The starting design was an 84-residue minibinder that laid its strands and loops against a mostly helical face of the target, a VapC family toxin from a type II toxin-antitoxin system of Streptomycetaceae.

Target sequence: MSLYYMDTCALLKFVQQEAETQALRSWRAGLGVDGRLVTSQLAGVEISRTFRRAGVDRQRVPFLVGNTLTGTDQIILSDDVLARAAGFEVQRLGTLDAIHLATAAPLHRELDGFVTYDKELTDALTALGLPHLAPA

Starting design: GIHMMIDIDIVTGDKILGVIDENGRYYRFIVNGDDIDFSPLSPSLQKAAEKFVKIKREKYPDKPFLSAKVELDEDGNPTITILN

A model of the two together, with the target as the first chain:
């Protein structure tokens, strides 16, 4: 049984024709039934705003958000997560990235990879000793 | 409200039915073929999903996506209103 945390950029690559999409989908397929994907409850907000800013028809946005998150479990954005995110001392880390890291941090012993293509988040993962993955 | 949409997955070309229930929960079904397993849905929503897929295929085969509002009567029978 493997466990992977997905940031929002990685999730969006599943449903958009980006350079990494084929590699990411092949990686996901290779996990089979033994792979479990998780993300933050925050991801739904980020995905929705991404589609809205892109000018997607407002009736389609909830369905595209749902489709993007299919197969990925969402971890509740709890008070503990918010407090941990607020306490990270990595200066270059944005608030949303801090929330993703804070959501994944309790899973560090179970986590086989944290999937992101964001340089600042990758640097933070390295600094914290968390496993990074970016299929390409 | 209860809403449904059939759209195309631009990465795979699959026809996708999305169902948003009265609580805002999202359910996804690939609707390329005839034997679609709607068992995750309530019996009333299963009736609505089957009816909506039939409407899309028979009346709107060429629309790139089709969106609908679903209303259930006291017996769970669906009324489907096409939004586009």
């Amino acid at each position: 049984m493997s466990l992977y945390y997905m940031d929002t950029c990685a999730l969006l690559k599943f449903v958009q024709q980006e350079a990494e999409t084929q590699a990411l989908r092949s990686w996901r397929a290779g996990l089979g039934v033994d792979g479990r994907l998780v993300t933050s409850q925050l991801a739904g907000v980020e995905i929705s705003r991404t589609f809205r800013r892109a000018g997607v028809d407002r009736q389609r946005v909830p369905f595209l958000v749902g489709n993007t998150l299919t197969g990925t479990d969402q971890i509740i954005l709890s008070d503990d997560v918010l407090a941990r995110a607020a306490g990270f001392e990595v200066q270059r880390l944005g608030t949303l990235d801090a929330i993703h890291l804070a959501t994944a941090a309790p899973l560090h012993r179970e986590l086989d990879g944290f999937v992101t293509y964001d340089k600042e988040l990758t640097d933070a993962l390295t600094a914290l000793g968390l496993p990074h993955l970016a299929p390409a | 409200g209860i809403h449904m949409m059939i759209d195309i997955d631009i990465v795979t070309g699959d026809k996708i039915l999305g169902v948003i229930d009265e609580n805002g929960r999202y359910y996804r079904f690939i609707v390329n073929g005839d034997d679609i397993d709607f068992s995750p849905l309530s019996p009333s929503l299963q009736k609505a999903a089957e009816k909506f897929v039939k409407i899309k295929r028979e009346k709107y085969p060429d629309k790139p996506f089709l969106s609908a509002k679903v209303e259930l009567d006291e017996d769970g029978n669906p009324t489907i209103t096409i939004l586009n």

Binder residues M5, I20 and Y26 gathered around target F63, with M5 also touching target R60, I20 touching P62, and Y26 touching G66 and N67. Binder D7 and D9 formed salt bridges with target R60 and R25, respectively, and binder R28 hydrogen-bonded to target N67 while resting on T70. In one binder loop, I10 made a backbone hydrogen bond to target Q17, and V11 lay against target V15, T21 and R25. Binder F65 leaned on target R60, while binder S67 and L83 met target Q59. All structures and binding effects described here are a prediction model's presumably reasonable guesses, and none was measured.

Each candidate carried one binder mutation and was compared with its parent, the best design up to that point. The I20M candidate was predicted to bind about as tightly as the starting design. Methionine on the second strand covered target P62 and F63 as isoleucine had, suggesting that either hydrophobic side chain suited this patch. I20 was retained.

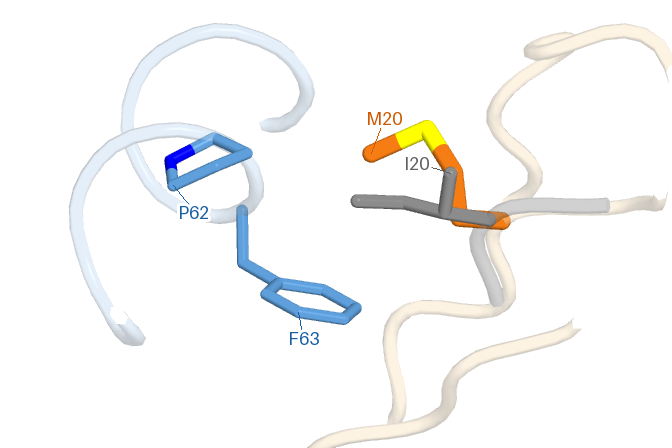
I20M beside target P62 and F63, with the old side chain in gray, the new one in orange and target residues in blue. Here and below, any dashes link polar atoms that lie close in one sampled model; the text counts only contacts that most of the models share.

With F65Y, the binder was predicted to bind more tightly. The loop residue still lay against target R60, but now also touched Q59 and hydrogen-bonded to D57 and Q59. Binder M5 gained contact with target Q59, and binder V11 with target Q16. The added hydroxyl plausibly suited these polar surroundings, although the gain could not be assigned to its hydrogen bonds alone. This candidate became the parent.

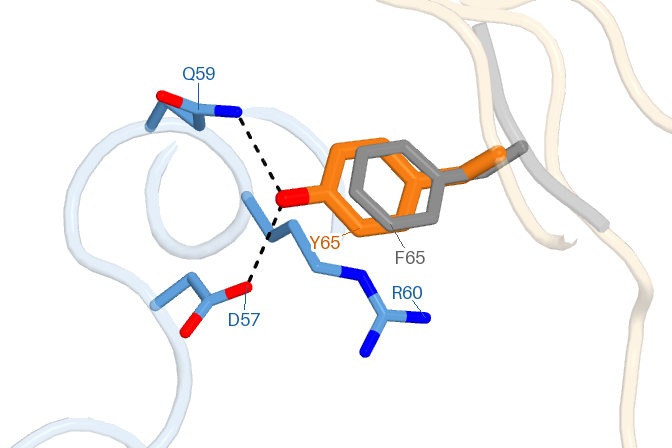
F65Y with target D57, Q59 and R60.

Y65H, at the same position, weakened predicted binding. Histidine stayed against target R60 but made neither hydrogen bond, perhaps because its shorter side chain could not reach D57 and Q59. Binder M5 also lost target Q59, and closer contact between binder I10 and target Q17 did not compensate. Y65 was kept.

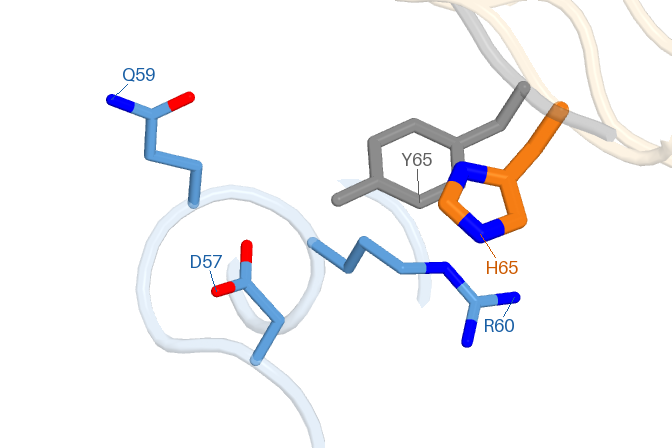
Y65H with target D57, Q59 and R60.

The I16S candidate was predicted to bind far more weakly and was set aside. Isoleucine on the second strand had only grazed target N67, yet with serine the binder could not be placed reliably on the target. So small a contact did not explain the loss. Isoleucine favors strands and may have supported the binder's own fold.

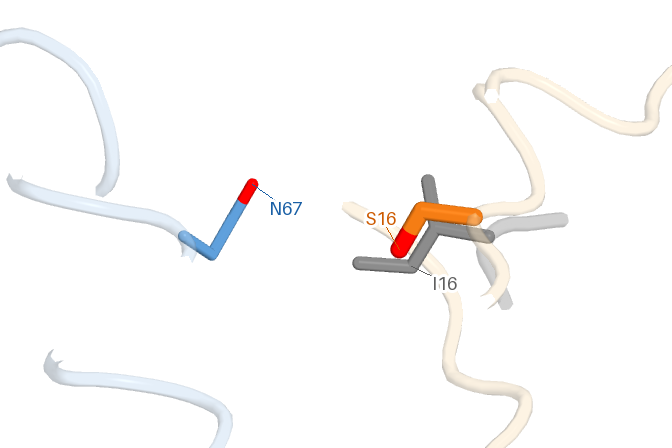
I16S with target N67.

I10V left predicted binding essentially unchanged, and the parent stood. Both loop residues only brushed target V15 and Q17. Elsewhere, binder H3 gained contact with target F63, while target Q59 lost its contact with binder M5 and its hydrogen bond to binder Y65. These shifts either balanced out or mattered little.

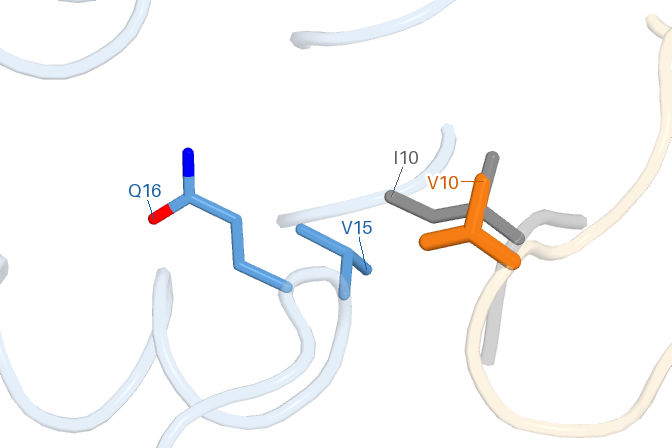
I10V with target V15 and Q16.

A candidate carrying I10E was predicted to bind more tightly and became the parent. Glutamate remained at the fringe of target V15 and Q17 and added only a light touch on Q16, so the contacts offered no clear explanation. A charged side chain may have been better suited to a loop position near water and the target's glutamines.

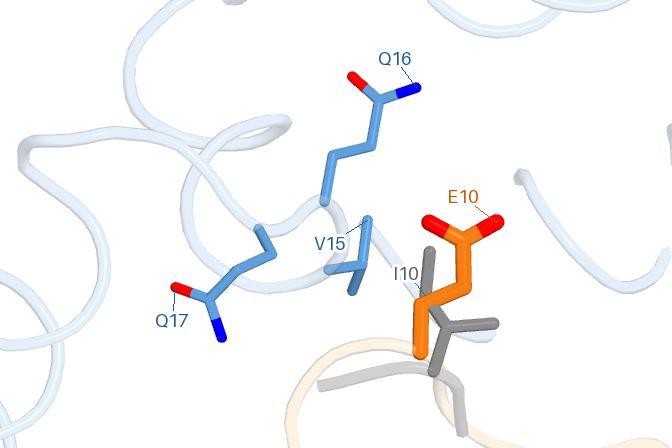
I10E with target V15, Q16 and Q17.

D9Y made predicted binding far weaker. Aspartate on the first strand had formed a salt bridge with target R25, whereas the tyrosine candidate had no dependable bound arrangement. Loss of the charge pair, possibly compounded by the bulk of the ring, was the likely cause. D9 stayed.

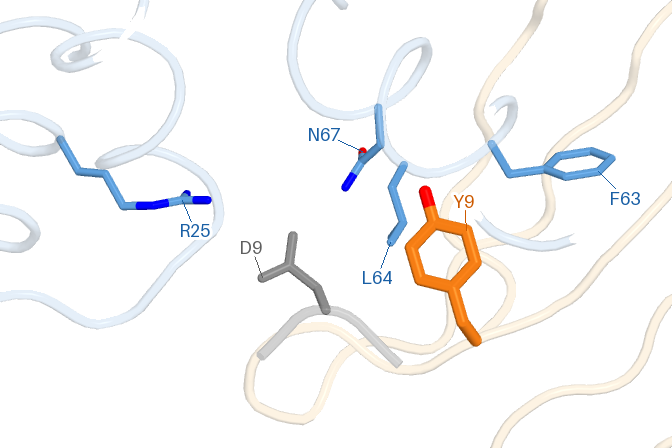
D9Y laid onto the parent's pose, with target R25, F63, L64 and N67.

After S67L, the binder was expected to bind more tightly. In the parent, serine on the fourth strand had scarcely reached target Q59, while leucine settled against both Q59 and F63. The larger nonpolar side chain probably extended the hydrophobic cluster around that target ring. S67L was carried forward with F65Y and I10E.

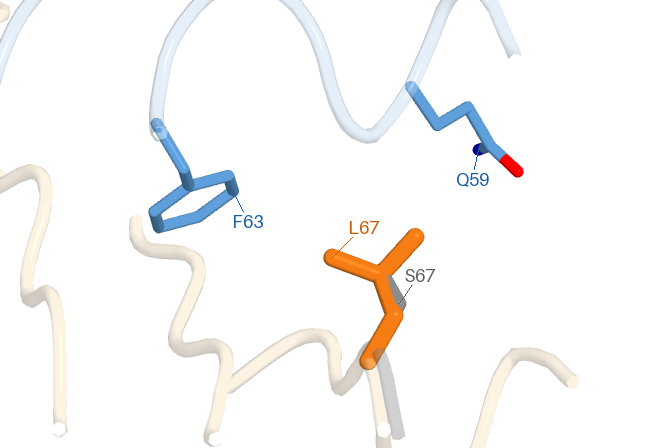
S67L with target Q59 and F63.

The Y26L candidate was predicted to bind far more weakly than this new parent. Leucine on the third strand preserved contact with target F63 and G66 but not N67, and binder I20 lost target P62. The broad tyrosine ring appeared to span the target helix in a way that leucine could not, so Y26 remained.

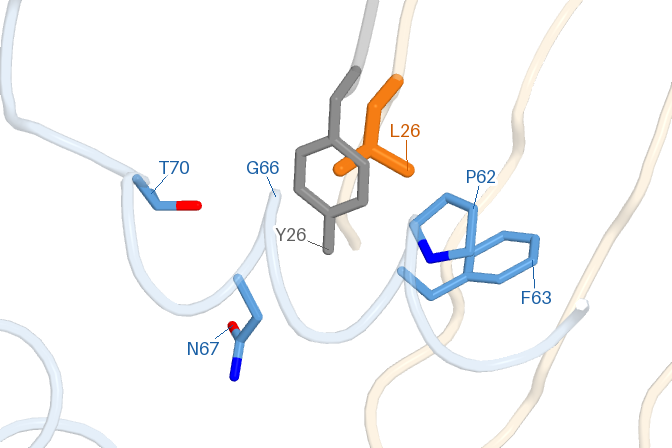
Y26L with target P62, F63, G66, N67 and T70.

Y26W lowered predicted affinity too, though less severely. Tryptophan kept the contacts with target F63, G66 and N67, and added hydrogen bonds to T70 and the backbone of G66. The contacts therefore did not account for the decline, and the larger ring may simply have fitted less comfortably than tyrosine. The mutation was not kept.

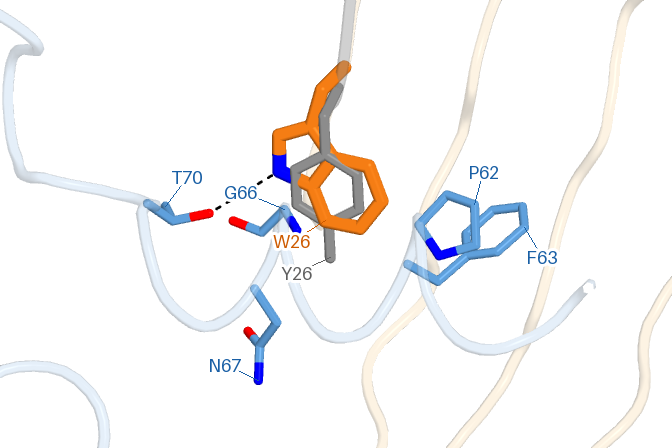
Y26W with target P62, F63, G66, N67 and T70.

V19I made no appreciable difference to predicted binding and was not adopted. Valine and isoleucine at this second-strand position both skimmed target F63, so the extra carbon apparently found nothing more to cover.

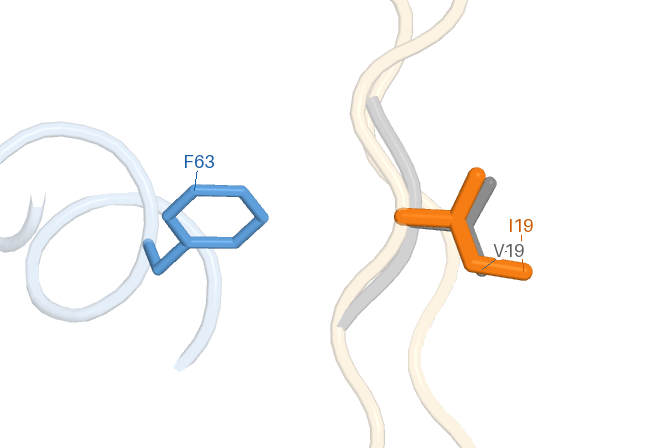
V19I with target F63.

With T12Q, the binder was predicted to bind far more weakly. The loop threonine had made only marginal contact with target R25, but glutamine left the placement of the whole binder uncertain. That contact alone did not explain the result. The short, branched threonine may have helped shape the loop carrying binder V11, and it was retained.

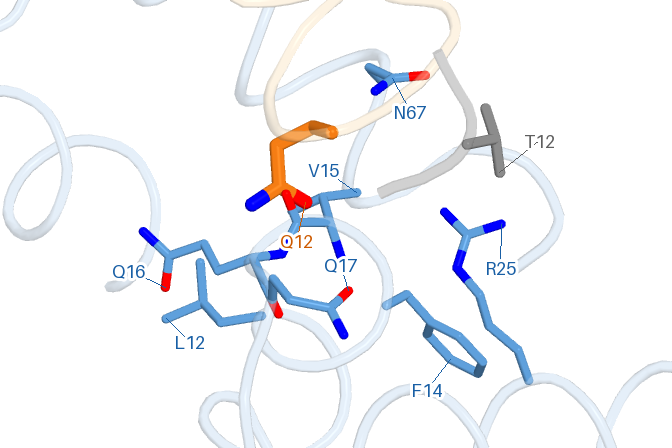
T12Q laid onto the parent's pose, with target residues including V15, Q16, Q17 and R25.

The Y65V candidate was predicted to bind about as tightly as the parent, which kept Y65. Valine gave up the hydrogen bond to target D57 but still rested on R60, so that bond appeared dispensable here. Histidine had also kept only the R60 contact and had fared worse, a difference the contacts did not resolve. Valine's nonpolar character may have helped, or the parent's newer E10 and L67 may have reduced its reliance on this position.

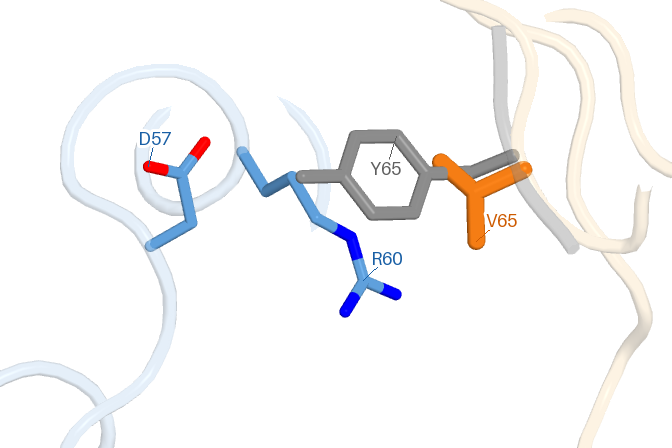
Y65V with target D57 and R60.

E10M sharply weakened predicted binding and was dropped. Glutamate had lightly touched target V15 and Q16, and with methionine no trustworthy complex emerged. Loss of charge seemed an incomplete explanation, since isoleucine and valine had both allowed a bound pose in earlier designs. An effect on the loop's conformation was possible, but the contacts did not establish one.

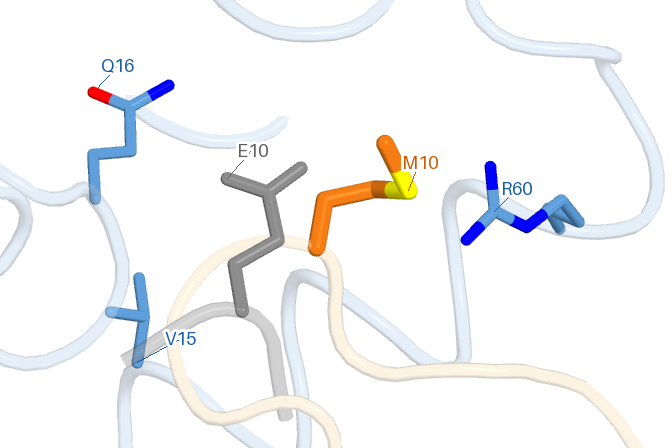
E10M laid onto the parent's pose, with target V15, Q16 and R60.

For I20L, predicted binding was about level with the parent, and I20 stayed. Leucine lay against target P62 and F63 just as isoleucine and methionine had, which suggested that hydrophobic character mattered more here than exact shape.

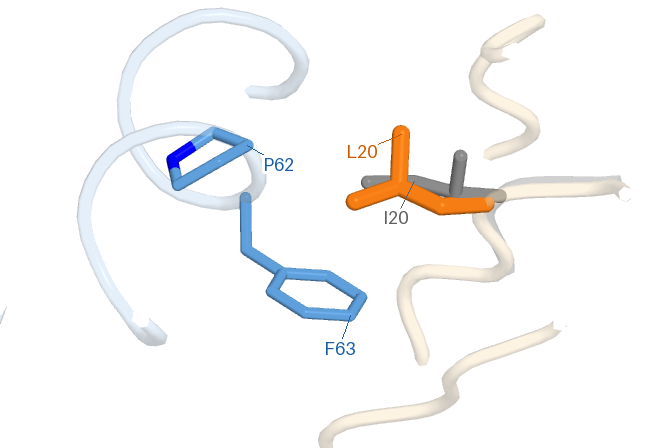
I20L with target P62 and F63.

The L83V candidate was predicted to bind neither more tightly nor more weakly, and the parent was unchanged. Both side chains, near the binder's C-terminus, made only glancing contact with target Q59, consistent with a peripheral role.

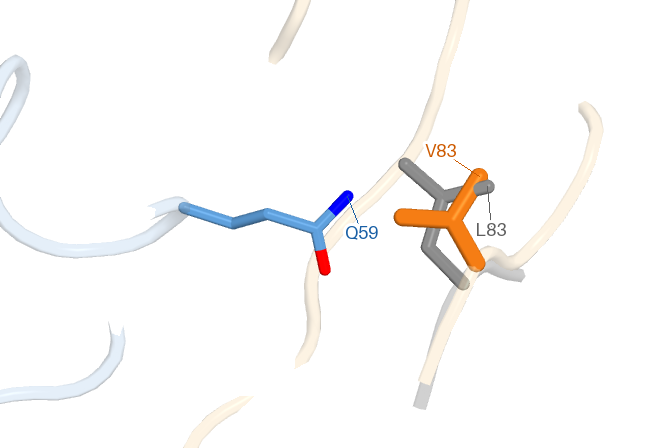
L83V with target Q59.

The best design overall combined F65Y, I10E and S67L. It was predicted to bind far more tightly than the starting design, and its interface was modelled with confidence.

Final design: GIHMMIDIDEVTGDKILGVIDENGRYYRFIVNGDDIDFSPLSPSLQKAAEKFVKIKREKYPDKPYLLAKVELDEDGNPTITILN

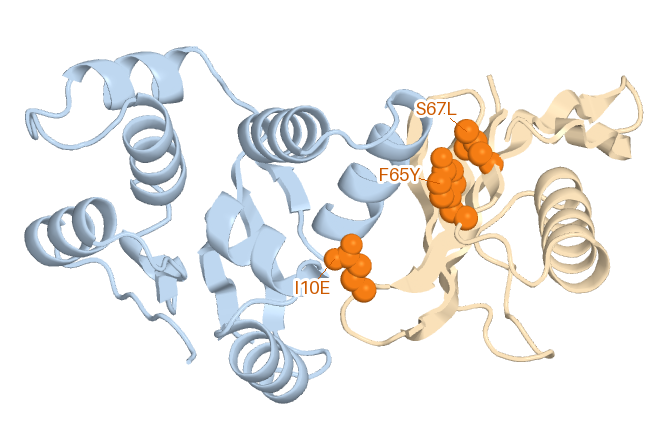
The whole final complex, with the target in pale blue, the binder in pale orange and the side chains that differ from the start as orange spheres.

Taken together, the predictions favored a binder that surrounded target F63 with mostly hydrophobic side chains, supplied here by H3, M5, I20, Y26 and L67. Binder position 26 did best with tyrosine, position 67 preferred leucine to serine, and position 20 accepted isoleucine, leucine or methionine. Around this center, binder D9 and D7 paired with target R25 and R60, binder R28 hydrogen-bonded to target N67, and binder V11 covered the patch around target V15, although of these only D9 was varied. The predictions also favored glutamate at binder position 10 and tyrosine at position 65, against target R60, with valine about as good at 65 in the final background.

They disfavored replacing the binder's D9 with tyrosine, exchanging Y26 for leucine or tryptophan, and placing histidine at position 65. They also argued against treating lightly contacting residues as free to change: the conservative V19I and L83V were tolerated, but I16S, T12Q and E10M each caused a large loss of predicted binding.